Side-chain choices in a minibinder for glycine cleavage system H protein

The target is the lipoyl-binding domain of glycine cleavage system H protein from Myxococcus xanthus. Its site comprises a strand that pairs with the fourth strand of a 94-residue minibinder, together with a short helix, other strands and nearby loops. All structures and binding outcomes here are computed, and none is measured.

Target sequence: SVVVGVTQHAQESLGDVVYVELPKVGSTVTEGKQFGVIESTKAVSELYSPLTGKVVKVNDGLSDNPSTVNTDPYGAGWIVEIE

Starting binder: SFRALAVTVKTKADRKKIIAAFKKNGQKDLDDSNLKSDPPDLKDLPYAIYRLEGNYLILLNVSDKSDKEVRKLADAGHAALPGKTVLHVREANN

Modelled complex:
Amino acid sequence: SVVVGVTQHAQESLGDVVYVELPKVGSTVTEGKQFGVIESTKAVSELYSPLTGKVVKVNDGLSDNPSTVNTDPYGAGWIVEIE
Amino acid sequence: SFRALAVTVKTKADRKKIIAAFKKNGQKDLDDSNLKSDPPDLKDLPYAIYRLEGNYLILLNVSDKSDKEVRKLADAGHAALPGKTVLHVREANN
């Protein structure tokens, strides 16, 4: 399986992330199709899937603490796990 | 370790900018003329560029690169298009 997140400069460009829309576990995401949204104080950014697969895990911690995307984008700020 | 980088852009101008930045920063094989209408299987290709619903999706296979090289490449993409979000794809079992 693989884990998808934003890059360091992505979180810098977005600014303070206040909301992350996540897909449902068990659903299918499709390469090139929107699977989620990141909303910041400055912008709304659509997330397009890099691959086709089944969502096996989502980062539920982002609902209470979306700023984790800003503080640790390559680690704890992960978004979805896809197989 | 990283497997892929992905970015979606809406215009040909933005596509050219992001492709040029990636090429300058180590993605030498990236060729803007290889636009596809159907999603390819990246396992066999170093990159894919295709058009979906009026957008251009650019996928880079970075599985042969170190974490440092991948982060530098992603930074180059953001420098070229500050308003666009480059995503990383990592293996879950690192």

Every mutation is in the binder. Each design is made from and compared with the baseline, the best sequence so far.

1. Problem: H88, on strand 4, pairs with target G5, hydrogen-bonds to the V6 and P73 backbones, and touches T7 and Y74. What does H88W do? Solution: It is predicted to stabilize the complex and joins the baseline. Tryptophan keeps those bonds and also reaches target V3, V4 and W78, while binder R90 gains a bond to the target Y74 backbone. The larger ring probably fills this mostly nonpolar patch better while still offering an NH donor.

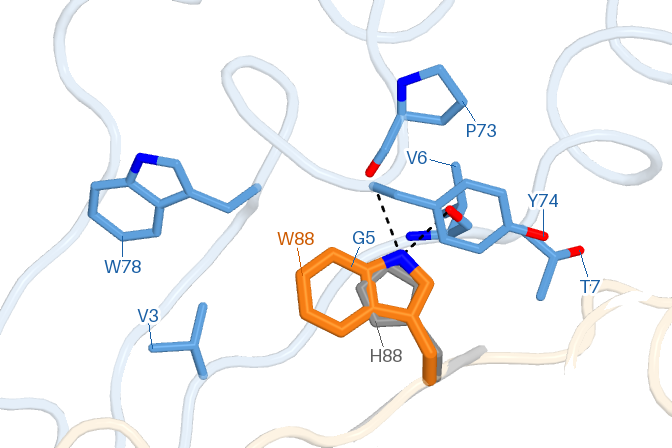
H88W, with the old side chain gray, the new one orange, and target residues including G5, Y74 and W78 blue. Here and below, any dashes link polar atoms that lie close in one sampled model; some don't hold up in repeat predictions, and the text doesn't count them.

2. Problem: R3, on strand 1, rests against target V2. How does R3Y fare? Solution: Predicted binding is essentially unchanged, and the baseline stays. Tyrosine finds no lasting partner, suggesting that the V2 contact matters little.

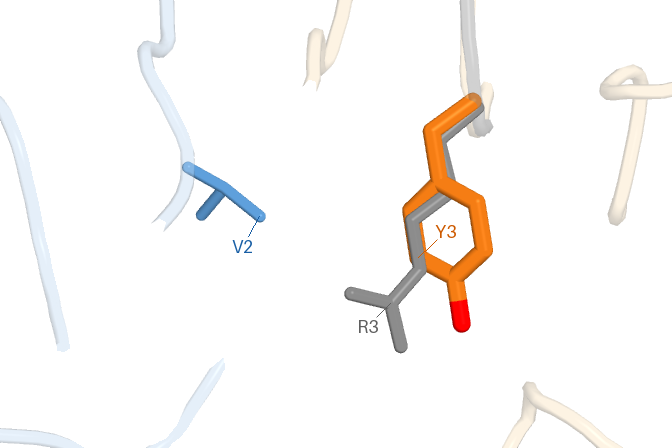
R3Y beside target V2.

3. Problem: Loop residue K84 has no persistent contact with the target. What follows from K84V? Solution: The design is predicted to bind more tightly and becomes the baseline. Valine has no steady partner either, and binder T85 loses its packing against target V6, so the contacts do not explain the gain.

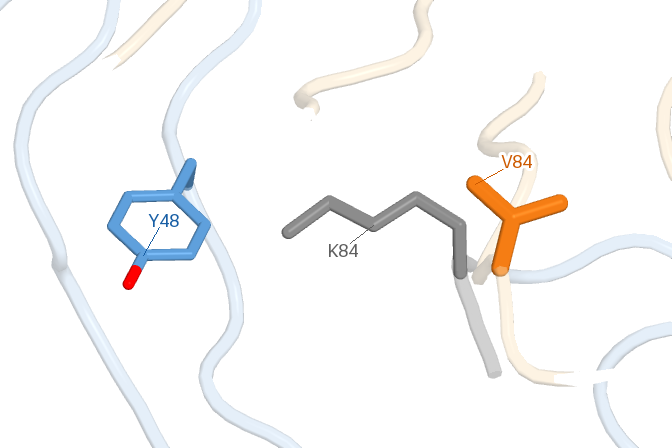
K84V with target Y48.

4. Problem: R90, on strand 4, pairs with target V3 and bonds to the Y74 backbone. What happens with R90P? Solution: The design is far inferior by the score and is dropped. No reliable pose emerges. Proline lacks a backbone NH and fits strands poorly, so it probably disrupts the pairing.

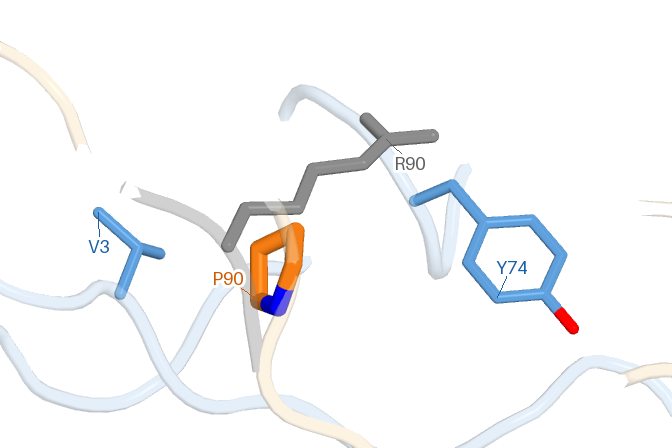
R90P with target V3 and Y74.

5. Problem: R3 touches target V2, while W88 lies against target V3 through T7, P73, Y74 and W78. How does R3F/W88T compare? Solution: It is predicted to bind more weakly and is set aside. F3 has no steady contact. T88 still pairs with target G5 but packs only against T7, and binder V86 loses a bond to T7. Given the tolerance of R3Y, losing the large ring is the likelier cause, though neither mutation is tested alone.

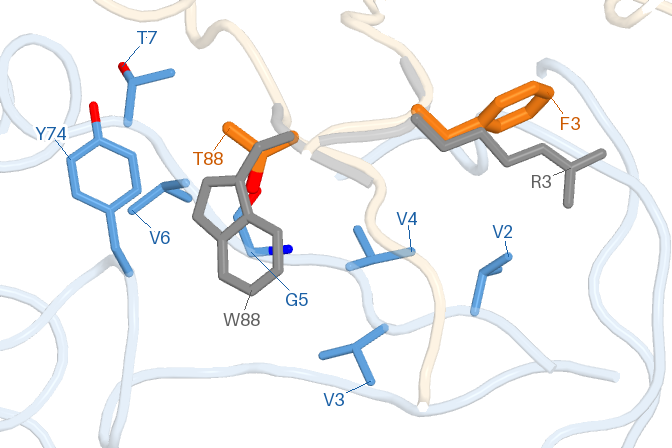
R3F/W88T with target V2, G5, T7 and Y74.

6. Problem: Loop residue E53 forms a salt bridge with target K33, and L57, on strand 3, touches target E31. What does E53D/L57H do? Solution: The modelled interface improves greatly, and both mutations enter the baseline. D53 keeps the bridge, while H57 bonds to the target G32 backbone and packs against G32 and Y48. Binder K10 and Y50 gain bonds to target Y48 and G32 respectively, although binder F2, R3 and A6 lose contacts. A richer hydrogen-bond network may explain the gain, but the credit cannot be divided between the mutations.

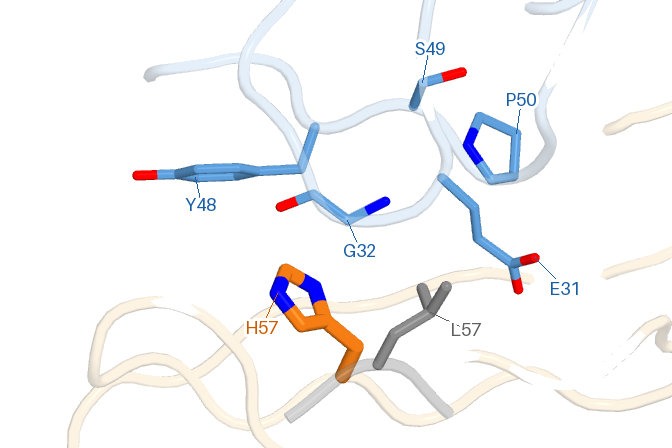
L57H with target E31, G32 and Y48.

7. Problem: Loop residue A92 pairs with the backbone of target S1 and touches E81. What comes of A92Q? Solution: The design is about level by the score, so alanine stays. Glutamine packs against target V3 instead and retains the backbone bond, which may matter more than the side chain.

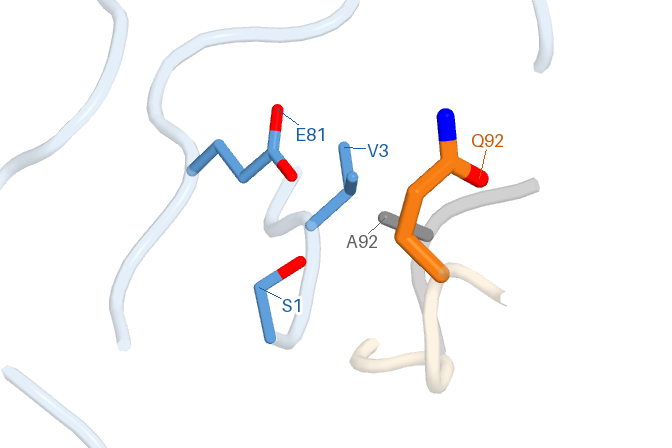
A92Q with target S1, V3 and E81.

8. Problem: Loop residue P39 leans on target E31. How does P39R fare? Solution: It is predicted to destabilize the complex and is not kept. Arginine does form a salt bridge with E31, but that may not repay the loss of proline's rigidity.

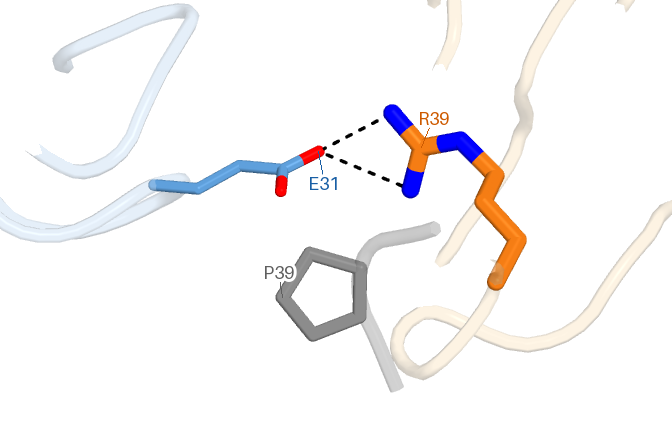
P39R near target E31, with the old binder laid onto the new pose.

9. Problem: V84, in its loop, only grazes target A10. What does V84A change? Solution: The prediction hardly moves, and valine remains. Alanine makes no steady contact. Since both serve, the earlier gain may reflect removing lysine more than adding valine.

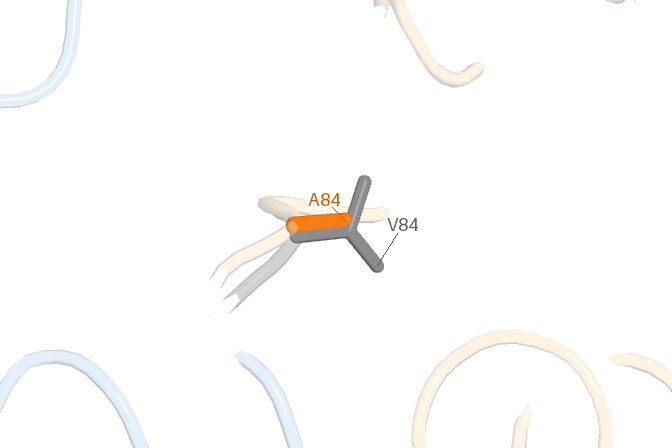
V84A, with no target residue near enough to draw.

10. Problem: Loop residue T85 hydrogen-bonds to target S45. What is the effect of T85I? Solution: Predicted binding is similar, and the baseline stands. Isoleucine gives up the bond and nestles against target A10, L14 and S45, apparently an even trade.

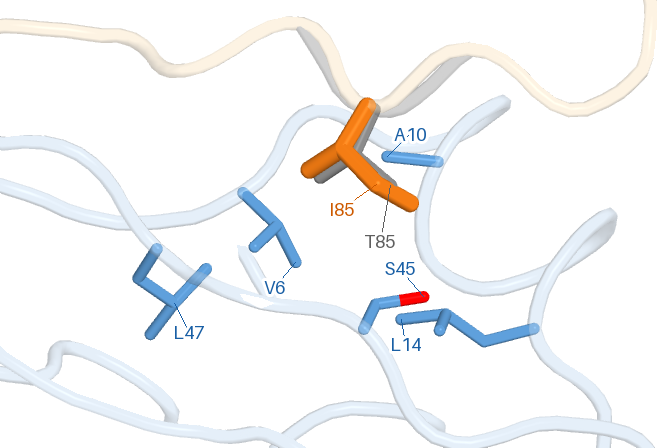
T85I with target A10, L14 and S45.

11. Problem: L52, on strand 2, contacts target G32 and K33, and H78, on helix 2, contacts target H9. What follows from L52P/H78V? Solution: The modelled interface deteriorates sharply, and the pair is discarded. V78 still touches H9, but P52 has no steady contact. Binder K10 and P82 lose bonds to target Y48 and S13, and binder Y50 loses packing against G32. Proline may distort the strand, though valine, a poor helix former, could also contribute.

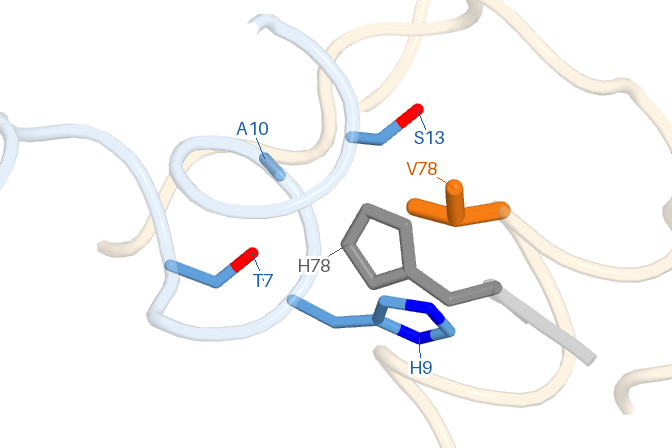
H78V with target T7, H9, A10 and S13.

12. Problem: L59, on strand 3, sits against target P50, while R90 pairs with and packs against target V3. How does L59R/R90H compare? Solution: It is inferior by the score, and the baseline holds. R59 keeps the P50 contact and adds a bond to its backbone and a salt bridge with target E31, to which binder Y50 also bonds. H90 keeps only the pairing. Lost packing or the cost of partly burying a charge may outweigh the new bonds.

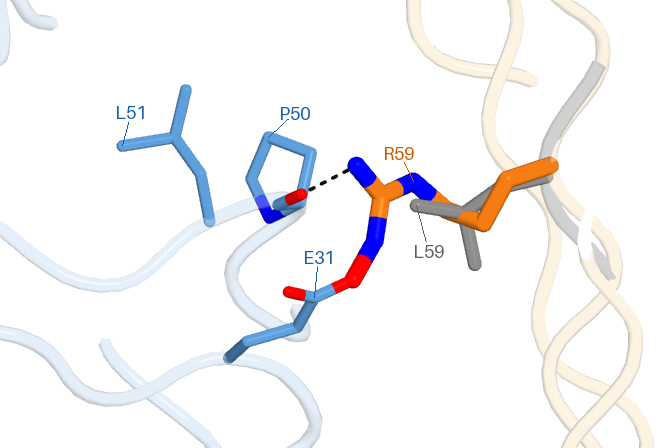
L59R with target E31, P50 and L51.

13. Problem: R71, on helix 2, brushes target Y74, and A92 contacts target S1 and E81. What does R71K/A92L do? Solution: Predicted stability stays about the same, and neither mutation is adopted. K71 has no lasting contact, while L92 keeps the S1 pairing and touches target V3 and E81. Extra bulk at position 92 again seems to add little.

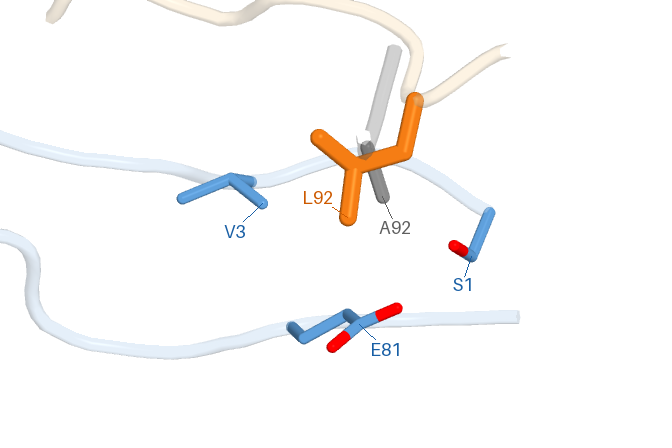
A92L with target S1, V3 and E81.

14. Problem: What happens with R71K alone, where arginine skims target Y74? Solution: The design roughly ties with the baseline by the score and is not retained. Lysine loses that marginal contact, which appears dispensable.

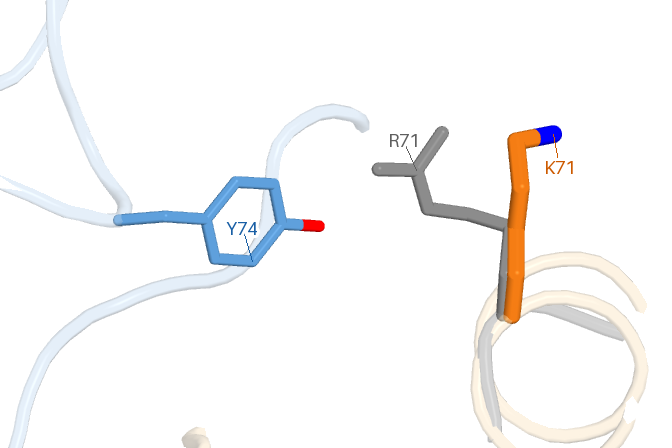
R71K with target Y74.

15. Problem: E91, on strand 4, lightly touches target S1 and V2. What does the charge reversal E91K do? Solution: The modelled interface is about as good as before, and glutamate stays. Lysine makes the same faint contacts, so charge probably matters little here.

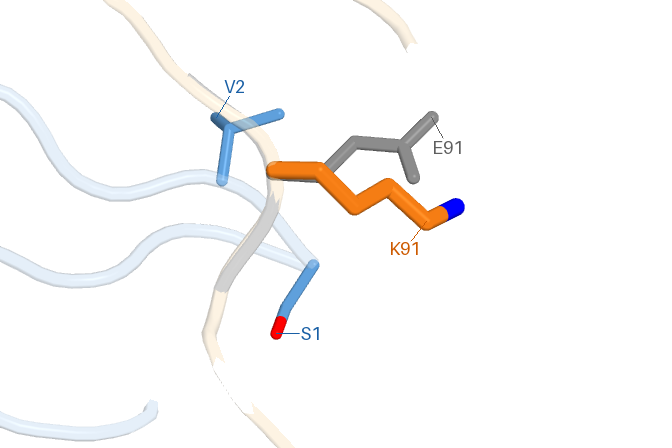
E91K with target S1 and V2.

16. Problem: Loop residue G83 grazes target S13, and V89, on strand 4, packs against target V2 and P50. How does G83Y/V89M fare? Solution: It is predicted to bind more weakly and is left behind. Both positions keep their partners, while binder T85 gains target V6 and binder A92 loses target E81. These contacts give no clear explanation, though the loop may need glycine's flexibility, or the strand may prefer valine.

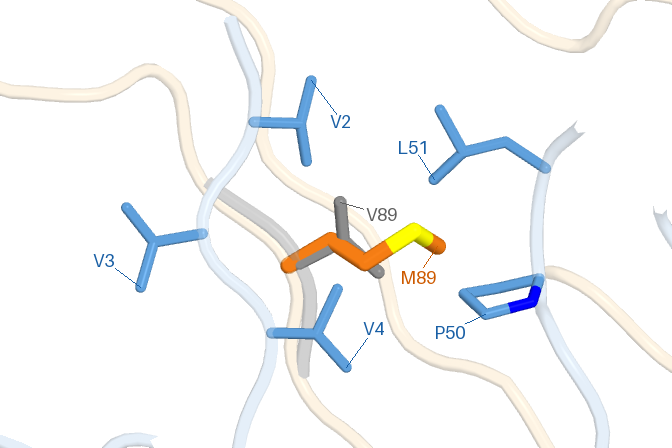
V89M with target V2, V4 and P50.

17. Problem: H57 bonds to the target G32 backbone and touches Y48, while D75, on helix 2, bonds to target H9. What comes of H57Q/D75L? Solution: The pair is predicted to destabilize the complex, so the baseline is unchanged. Q57 bonds to the target S49 backbone instead and loses the ring's packing, and L75 touches H9 without a hydrogen bond. Either loss could be responsible.

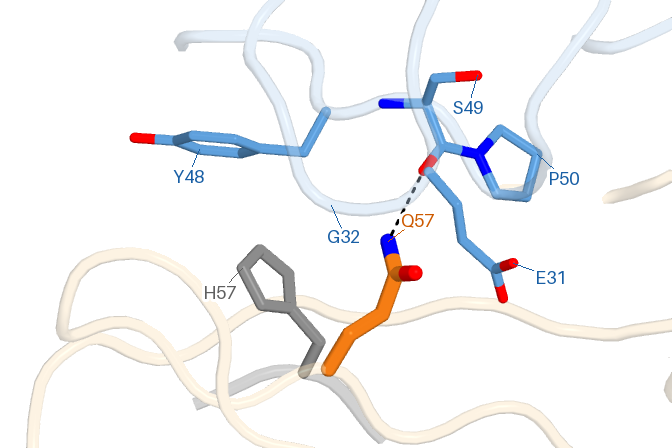
H57Q with target G32, Y48 and S49.

The best overall is design 6, carrying E53D/L57H/K84V/H88W. It is far superior to the start by the score, and its interface is predicted with confidence.

Final binder: SFRALAVTVKTKADRKKIIAAFKKNGQKDLDDSNLKSDPPDLKDLPYAIYRLDGNYHILLNVSDKSDKEVRKLADAGHAALPGVTVLWVREANN

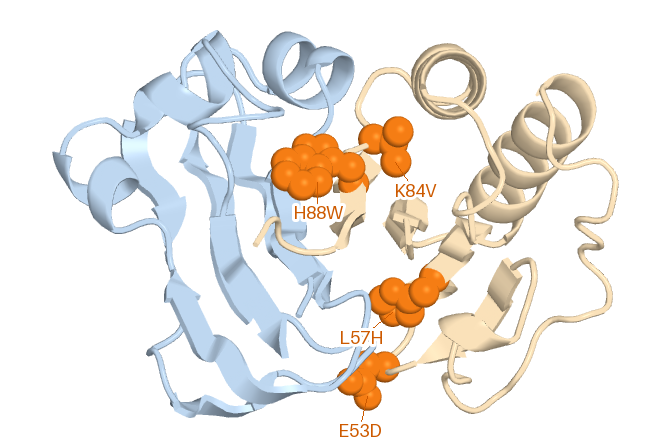
The final complex, with the target pale blue, the binder pale orange, and side chains that differ from the start as orange spheres.

The predictions favor a binder whose V86, W88, R90 and A92 pair through their backbones with target T7, G5, V3 and S1, with a large aromatic side chain at position 88. Around target G32, K33 and Y48, they favor the combination of leucine at 52, aspartate at 53 and histidine at 57. The best design also keeps nonpolar L59 and V89 against target P50, a hydrogen-bonding D75 beside target H9, and a small nonpolar residue at 84. Binder positions 3, 71, 85, 91 and 92 tolerate the substitutions tried singly. The predictions argue against proline in the interface strands and against replacing P39 with arginine, and neither design that adds a salt bridge to target E31 comes out ahead.